Student: The target is a DUF4410 domain-containing protein from Acidobacteriota.

Target sequence: MKRIPYSATLAFLLLSAHAAPARLHAQAAPPPAKKASAIQVLMIQSDEIKMPAEFQISIYENLIQQLEKQGGFQHVYREGDHNADGAADLVVLHSNVRGFKKGSEMARNVTTVSGKTSIDIHCQFTDRDGKSVLERDLNGKVQFFGGNLRATFDFAKKAAKLAHDNFAANSVS

Starting binder: MEEEFEKMSIEELKKEILKLAKEIKSMIFLDWVARSLSNNLGAPVSAKIFLKQNAGDNEILQKILKAYKVLVKKLEEEQ

Folding the sequences together gives this model.
Amino acid sequence: MKRIPYSATLAFLLLSAHAAPARLHAQAAPPPAKKASAIQVLMIQSDEIKMPAEFQISIYENLIQQLEKQGGFQHVYREGDHNADGAADLVVLHSNVRGFKKGSEMARNVTTVSGKTSIDIHCQFTDRDGKSVLERDLNGKVQFFGGNLRATFDFAKKAAKLAHDNFAANSVS
Amino acid sequence: MEEEFEKMSIEELKKEILKLAKEIKSMIFLDWVARSLSNNLGAPVSAKIFLKQNAGDNEILQKILKAYKVLVKKLEEEQ
């Protein structure tokens, strides 16, 4: 067992910057081998994109609901729930809004492309310590029928499926 | 009057939060507040975080945020 001190690792970070271009060709890391028993969902962040607060509420609540509905996690925790502190295999979902276009419901019913509502969210899954395990850009939209908040449900379904497919240990449960 | 929130019971504080939320005059917000006032610690904490992000300079939302901070503290003390 070894004795290499932690500080020796810092010196080599500068050298790896030159090797970084090669990582662009193999950017897709393989999925984690180990599944998570619990997921904690942090509040939706929209600091860079102006979005009505009702959309933020809808995204968060639909995401929790879809994660619970699709199953595969023993526990779905909200941000700030201290019960997550005891979870052995926790994944944490960070959601950052990167784009928002609110379409007209009237125009959507008359078939114009200007009727589309679209929400682009960057999803980052981390371990308990904040180390990134998976990142994906997801889009939620409503194009033909329904109210604008249906875009948040569309996103929530996709994000919950992503979490389920990559982290849930439900293949045997 | 933040000290007054600390003197309230959990049930009194929930009623006060609902009263304040009605002043915002948004049915979506009011419905969400009503649902978040469960005894499940996660829902009130996530509502507090949402308010911290969105209250800005709104005096009523700031008062609701302060009430949520006290509510979360009391709920944690019961656990």

Tutor: All the structures and outcomes here are predictions, with no affinity measurements behind them.

Student: The first step is Q53E. What happens to the binder?

Tutor: Its Q53, in helix 4, hydrogen-bonds to the target's Q56. With glutamate, predicted affinity falls, and the model cannot place the binder reliably. Glutamine both donates and accepts hydrogen bonds, whereas glutamate only accepts and adds a negative charge, which may not suit this spot.

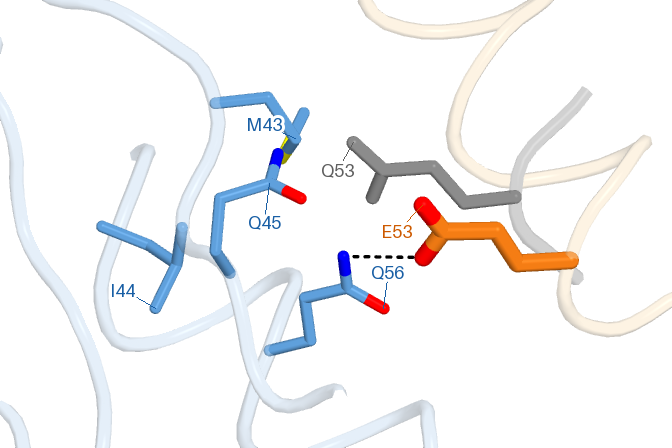
Q53E near the target's Q45 and Q56, with the old side chain gray, the new one orange and target residues blue. Throughout, dashed lines are the polar contacts of just the one model drawn; the text goes by what most predictions agree on, which may be fewer bonds.

Student: What about F50L, in the same helix?

Tutor: F50 rests against the target's A53, Q56 and I57. Leucine is predicted to strengthen binding, so this becomes the parent. L50 keeps Q56 and I57 but trades A53 for M43. The binder's Q53 gains hydrogen bonds to the target's Q45 and I44 backbone, while its S46 slips off R78. The smaller hydrophobic side chain may let the helix settle differently.

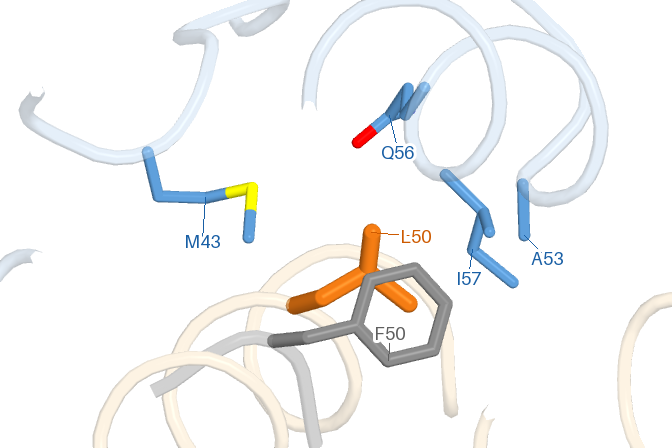
F50L beside the target's M43, A53, Q56 and I57.

Student: How does I28T/A43F/V45T compare with that parent?

Tutor: I28, in helix 3, leans on the target's E54. In helix 4, A43 grazes R78 and V45 lies against G80. The variant scores far below the parent, with no dependable binding position. Threonines make two greasy contacts more polar, and phenylalanine may crowd R78, but the effects cannot be separated.

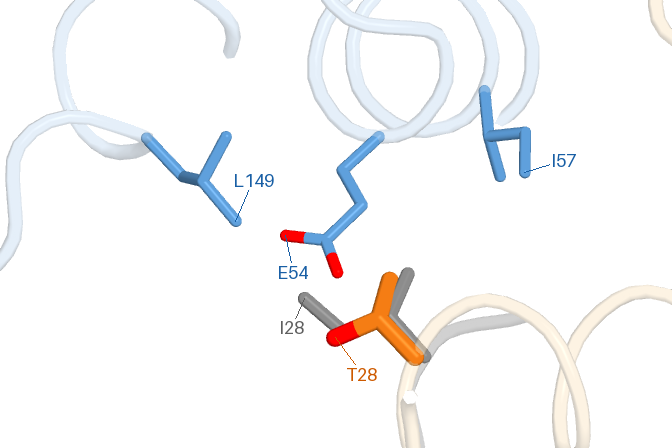
I28T overlaid on the parent's pose, near the target's E54, I57 and L149.

Student: And N40L/G42P/V45L?

Tutor: The binder's loop residue N40 brushes the target's D81 and N83, G42 skims the stretch from R78 to D81, and V45 meets G80. Together the mutations are predicted to destabilize the complex. L40 finds no lasting partner, P42 presses on R78 and D81, and L45 stays on G80. The binder's S46 loses its packing with Y60. Proline could be nudging helix 4 away, though it is not tested alone.

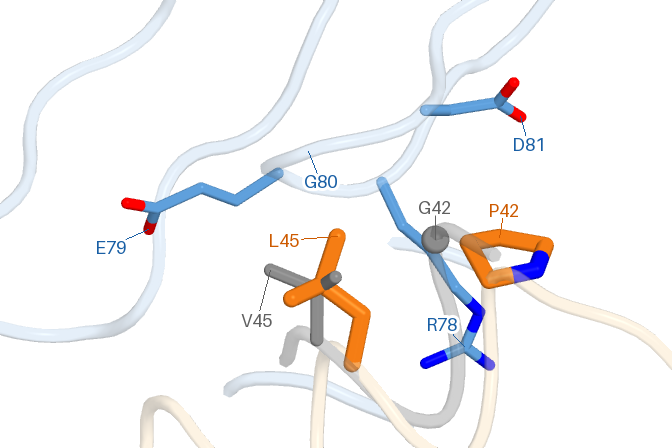
G42P and V45L along the target's R78, E79, G80 and D81.

Student: Next comes I28L/L50I/Q53E.

Tutor: I28 touches the target's E54, and L50 sits on M43, Q56 and I57. Q53 hydrogen-bonds to Q45, Q56 and the I44 backbone. Predicted affinity falls sharply, and the placement becomes uncertain. Q53E is already unfavorable by itself in the starting design, so it is a suspect, but the altered branching at 28 and 50 may also matter.

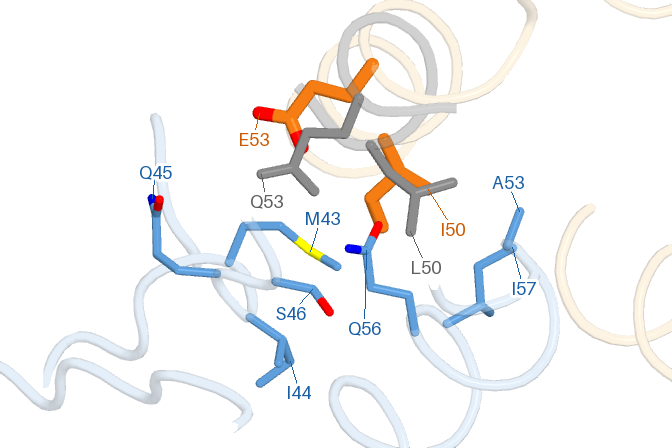
L50I and Q53E near the target's M43, Q45, Q56 and I57.

Student: What does L41F do?

Tutor: L41, early in helix 4, only just reaches the target's G80 and H82. The mutant scores below the parent. F41 does settle against H82, and the binder's A43 and S46 engage R78, but its Q53 loses the hydrogen bonds to I44 and Q45. The ring may shift the helix, gaining contact at one end at the other's expense.

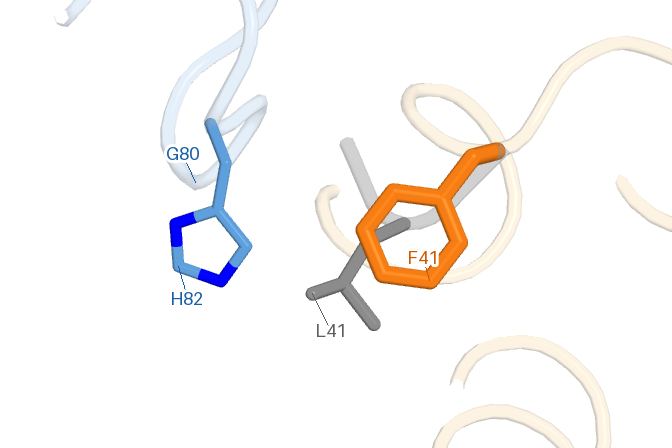
L41F beside the target's G80 and H82.

Student: Suppose the mutation is L50Y.

Tutor: L50 is nestled among the target's M43, Q56 and I57. Tyrosine is predicted to weaken binding greatly, and no trustworthy pose emerges. Phenylalanine fits here in the starting design, so the ring alone is an unlikely cause. More probably, the hydroxyl lacks room or a partner in this largely hydrophobic patch.

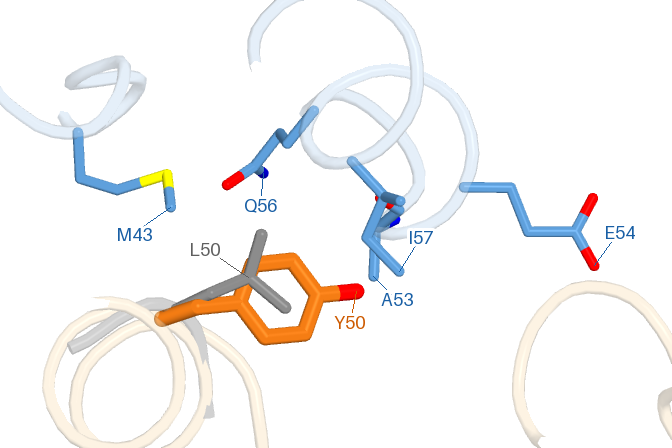
L50Y overlaid on the parent's pose, near the target's M43, A53, Q56 and I57.

Student: What about W32Y, in helix 3?

Tutor: W32 lies across the target's I57 and E61 and hydrogen-bonds to E61. Predicted affinity rises, and W32Y joins F50L in the parent. Y32 covers the same residues without that hydrogen bond, and the binder's Q53 loses its bond to Q45. The contacts do not explain the gain; perhaps the smaller ring fits more comfortably.

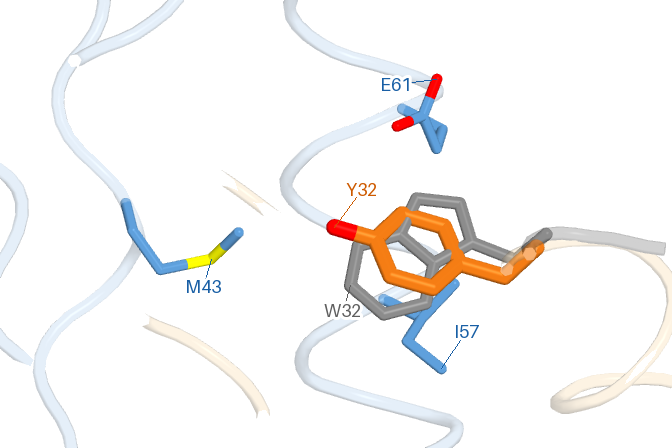
W32Y near the target's M43, I57 and E61.

Student: How does I49T/L50M/Q79H fare?

Tutor: I49 contacts the target's M43 and E79, L50 contacts M43, Q56 and I57, and the binder's terminal Q79 rests on H82. The combination is predicted to destabilize the complex severely, leaving its arrangement unresolved. A polar threonine beside a flexible methionine could loosen the hydrophobic packing around M43, although no single mutation can be blamed.

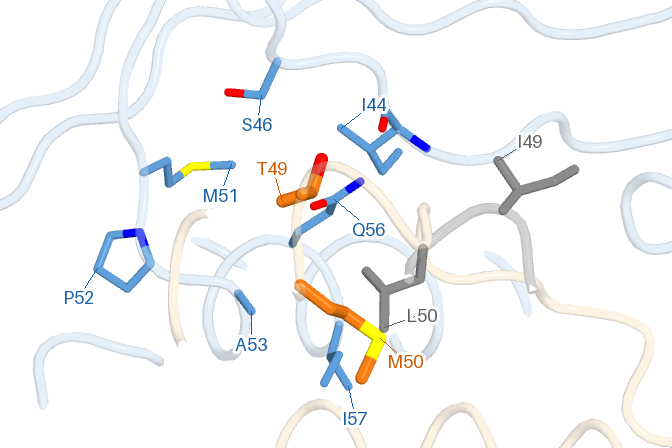
I49T and L50M overlaid on the parent's pose, near the target's A53, Q56 and I57.

Student: And G42A, which adds just a methyl group?

Tutor: G42 makes only glancing contact with the target's R78, E79, G80 and D81. Alanine is predicted to weaken binding. A42 bears on D81, and the binder's S46 loses hydrogen bonds to Y60 and the E79 backbone. Alanine usually suits a helix better than glycine, but here even a methyl seems to obstruct the close approach to the target's loop.

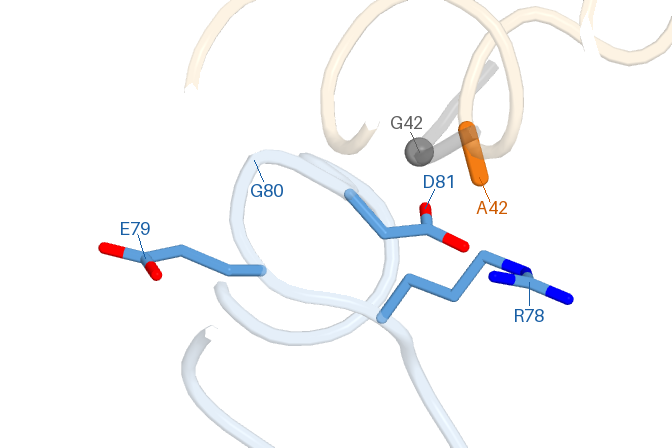
G42A facing the target's R78, E79, G80 and D81.

Student: What about G42D at the same position?

Tutor: The parent still has glycine skimming that loop, and aspartate scores far below it. D42 sits against the target's D81, bringing negative charges together, and the same hydrogen bonds from the binder's S46 disappear. Repulsion probably adds to the crowding inferred for alanine.

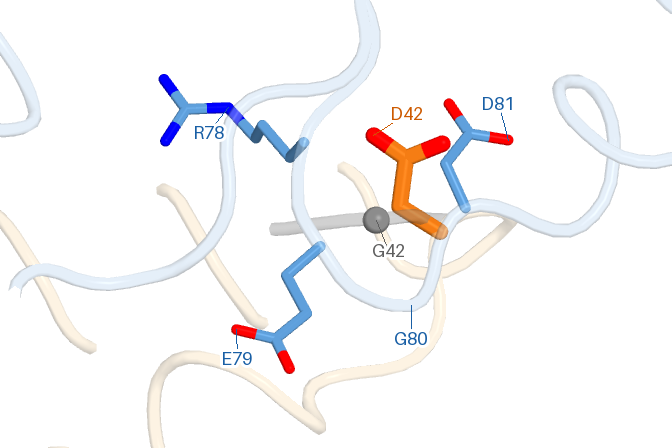
G42D beside the target's R78, E79, G80 and D81.

Student: Next is Y32S.

Tutor: Y32 covers the target's I57 and E61. With serine, predicted affinity falls steeply, and the model is unsure where the binder belongs. Serine retains a hydroxyl but is much shorter and has no ring, which suggests that broad packing is what this position supplies.

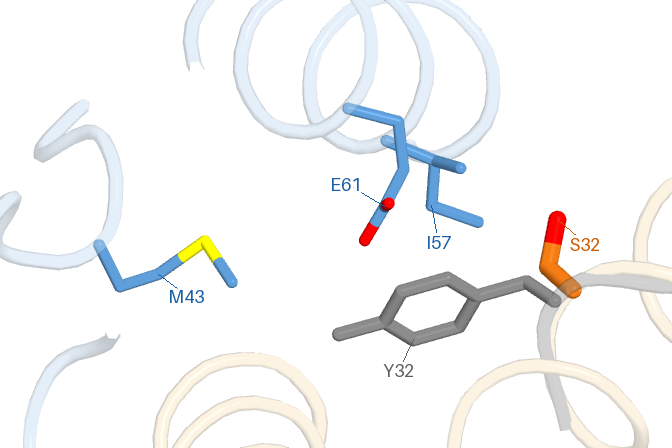
Y32S overlaid on the parent's pose, near the target's M43, I57 and E61.

Student: What happens with N40F?

Tutor: N40, in the loop before helix 4, lightly touches the target's D81. Phenylalanine is predicted to weaken binding substantially, with no reliable docking. So faint a contact hardly explains this. Asparagine may support the binder's turn, or a large nonpolar ring may sit poorly beside the acidic target loop.

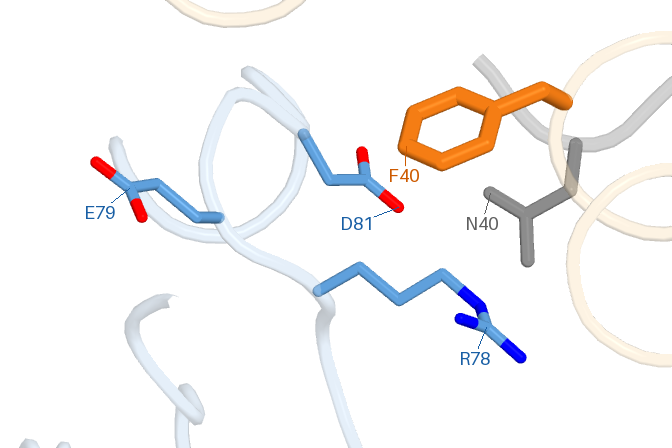
N40F near the target's R78, E79 and D81.

Student: And V45Y/I49V/L50F, all in helix 4?

Tutor: V45 meets the target's G80, I49 meets M43 and E79, and L50 meets M43, Q56 and I57. This set is predicted to stabilize the complex and becomes the parent. Y45 spreads over E79 and G80, V49 keeps the isoleucine's partners, and F50 reaches A53 as well as the leucine's. The binder's S46 loses its hydrogen bonds to Y60 and E79, so those appear dispensable.

Student: Doesn't that reverse F50L?

Tutor: Yes, but among different neighbors. A smaller residue at 49 may make room for the ring at 50, while Y45 adds surface. The credit belongs to the combination.

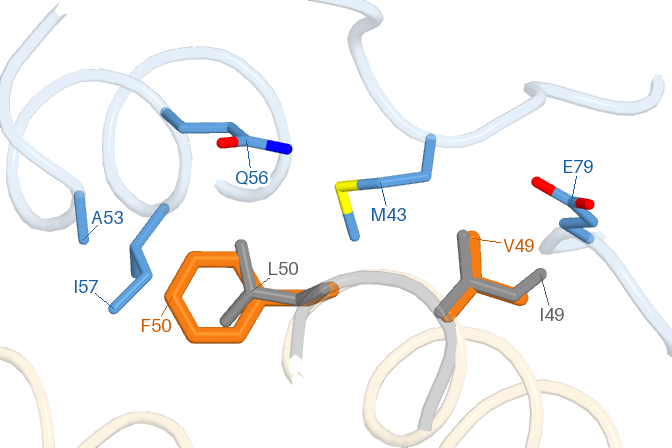
I49V and L50F near the target's M43, A53, Q56, I57 and E79.

Student: How about Y32D?

Tutor: Y32 still lies on the target's I57 and E61. The mutant scores far below the parent and has no well-defined pose. Like serine, aspartate gives up the aromatic surface, and it would probably also put a negative charge near E61.

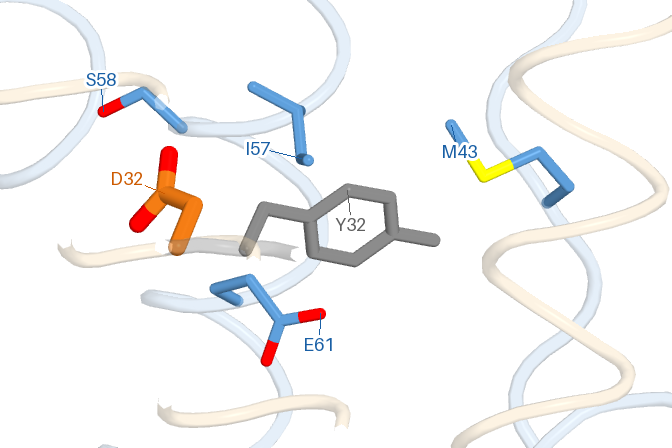
Y32D near the target's M43, I57, S58 and E61.

Student: What does I28V/R35L/L41A do?

Tutor: I28 touches the target's E54 and I57, R35 forms a salt bridge with E61, and L41 rests on H82. Predicted affinity falls a long way. V28 keeps E54 but swaps I57 for L149, L35 touches E61 without pairing charges, and the A41 backbone hydrogen-bonds to R78. The binder's S46 also engages R78, and Y45 moves from E79 to D81, while N40 loses a hydrogen bond to D81 and F50 leaves M43. The binder appears to shift. Losing the salt bridge and trimming hydrophobic side chains could both contribute.

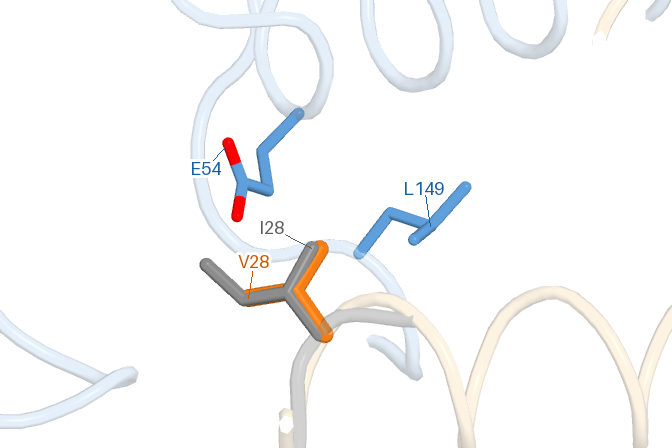
I28V near the target's E54 and L149, with the parent overlaid on the new pose.

Student: And Q53E, made in the current parent?

Tutor: Here Q53 leans on the target's Q45 and hydrogen-bonds to Q56. The mutation is predicted to destabilize the complex markedly. E53 keeps the bond to Q56 but lies close to the target's D47. That points to charge repulsion, which could also account for the earlier losses with this mutation.

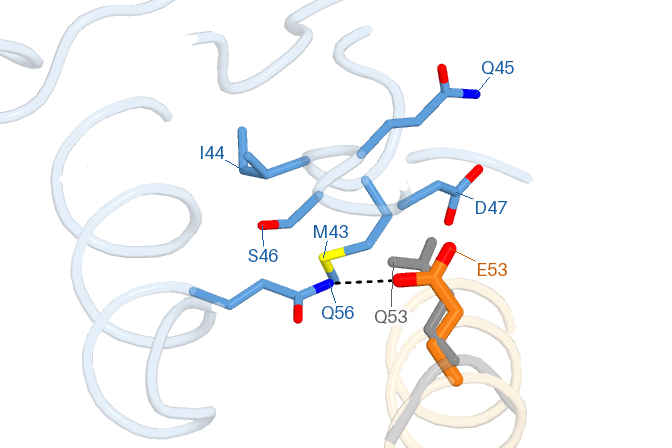
Q53E near the target's Q45, D47 and Q56.

Student: Which design comes out best overall?

Tutor: The one carrying W32Y/V45Y/I49V, with position 50 back at phenylalanine. It scores far above the starting design, and its interface is modelled with confidence.

Final binder: MEEEFEKMSIEELKKEILKLAKEIKSMIFLDYVARSLSNNLGAPYSAKVFLKQNAGDNEILQKILKAYKVLVKKLEEEQ

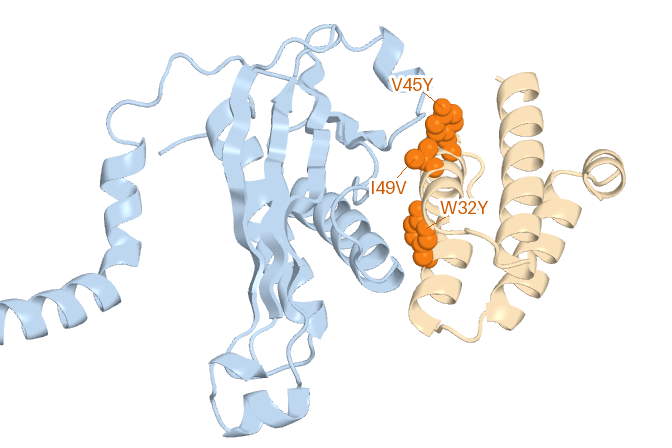
The final complex, with the target pale blue, the binder pale orange and side chains that differ from the start as orange spheres.

Student: So what does this target want from a binder?

Tutor: The predictions favor hydrophobic cover over the target's M43, A53 and I57. Binder helix 3 supplies I28, F29 and Y32 against I57, with tyrosine preferred at 32 and tryptophan workable. Helix 4 supplies phenylalanine or leucine at 50, depending on its neighbors. The best combination has F50, a compact V49 on M43 and Y45 across E79 and G80.

Polar partners surround that core. The binder's R35 pairs with E61, its neutral Q53 and N54 hydrogen-bond to Q56, and its N40 bonds to D81, though R35 is never changed alone and N54 not at all. Glycine is favored at binder position 42, where the target's loop comes close.

The predictions argue against acidic side chains at binder positions 32, 42 and 53, near the target's E61, D81 and D47. They also disfavor a small polar residue at 32, tyrosine at 50, and phenylalanine at 40 or 41.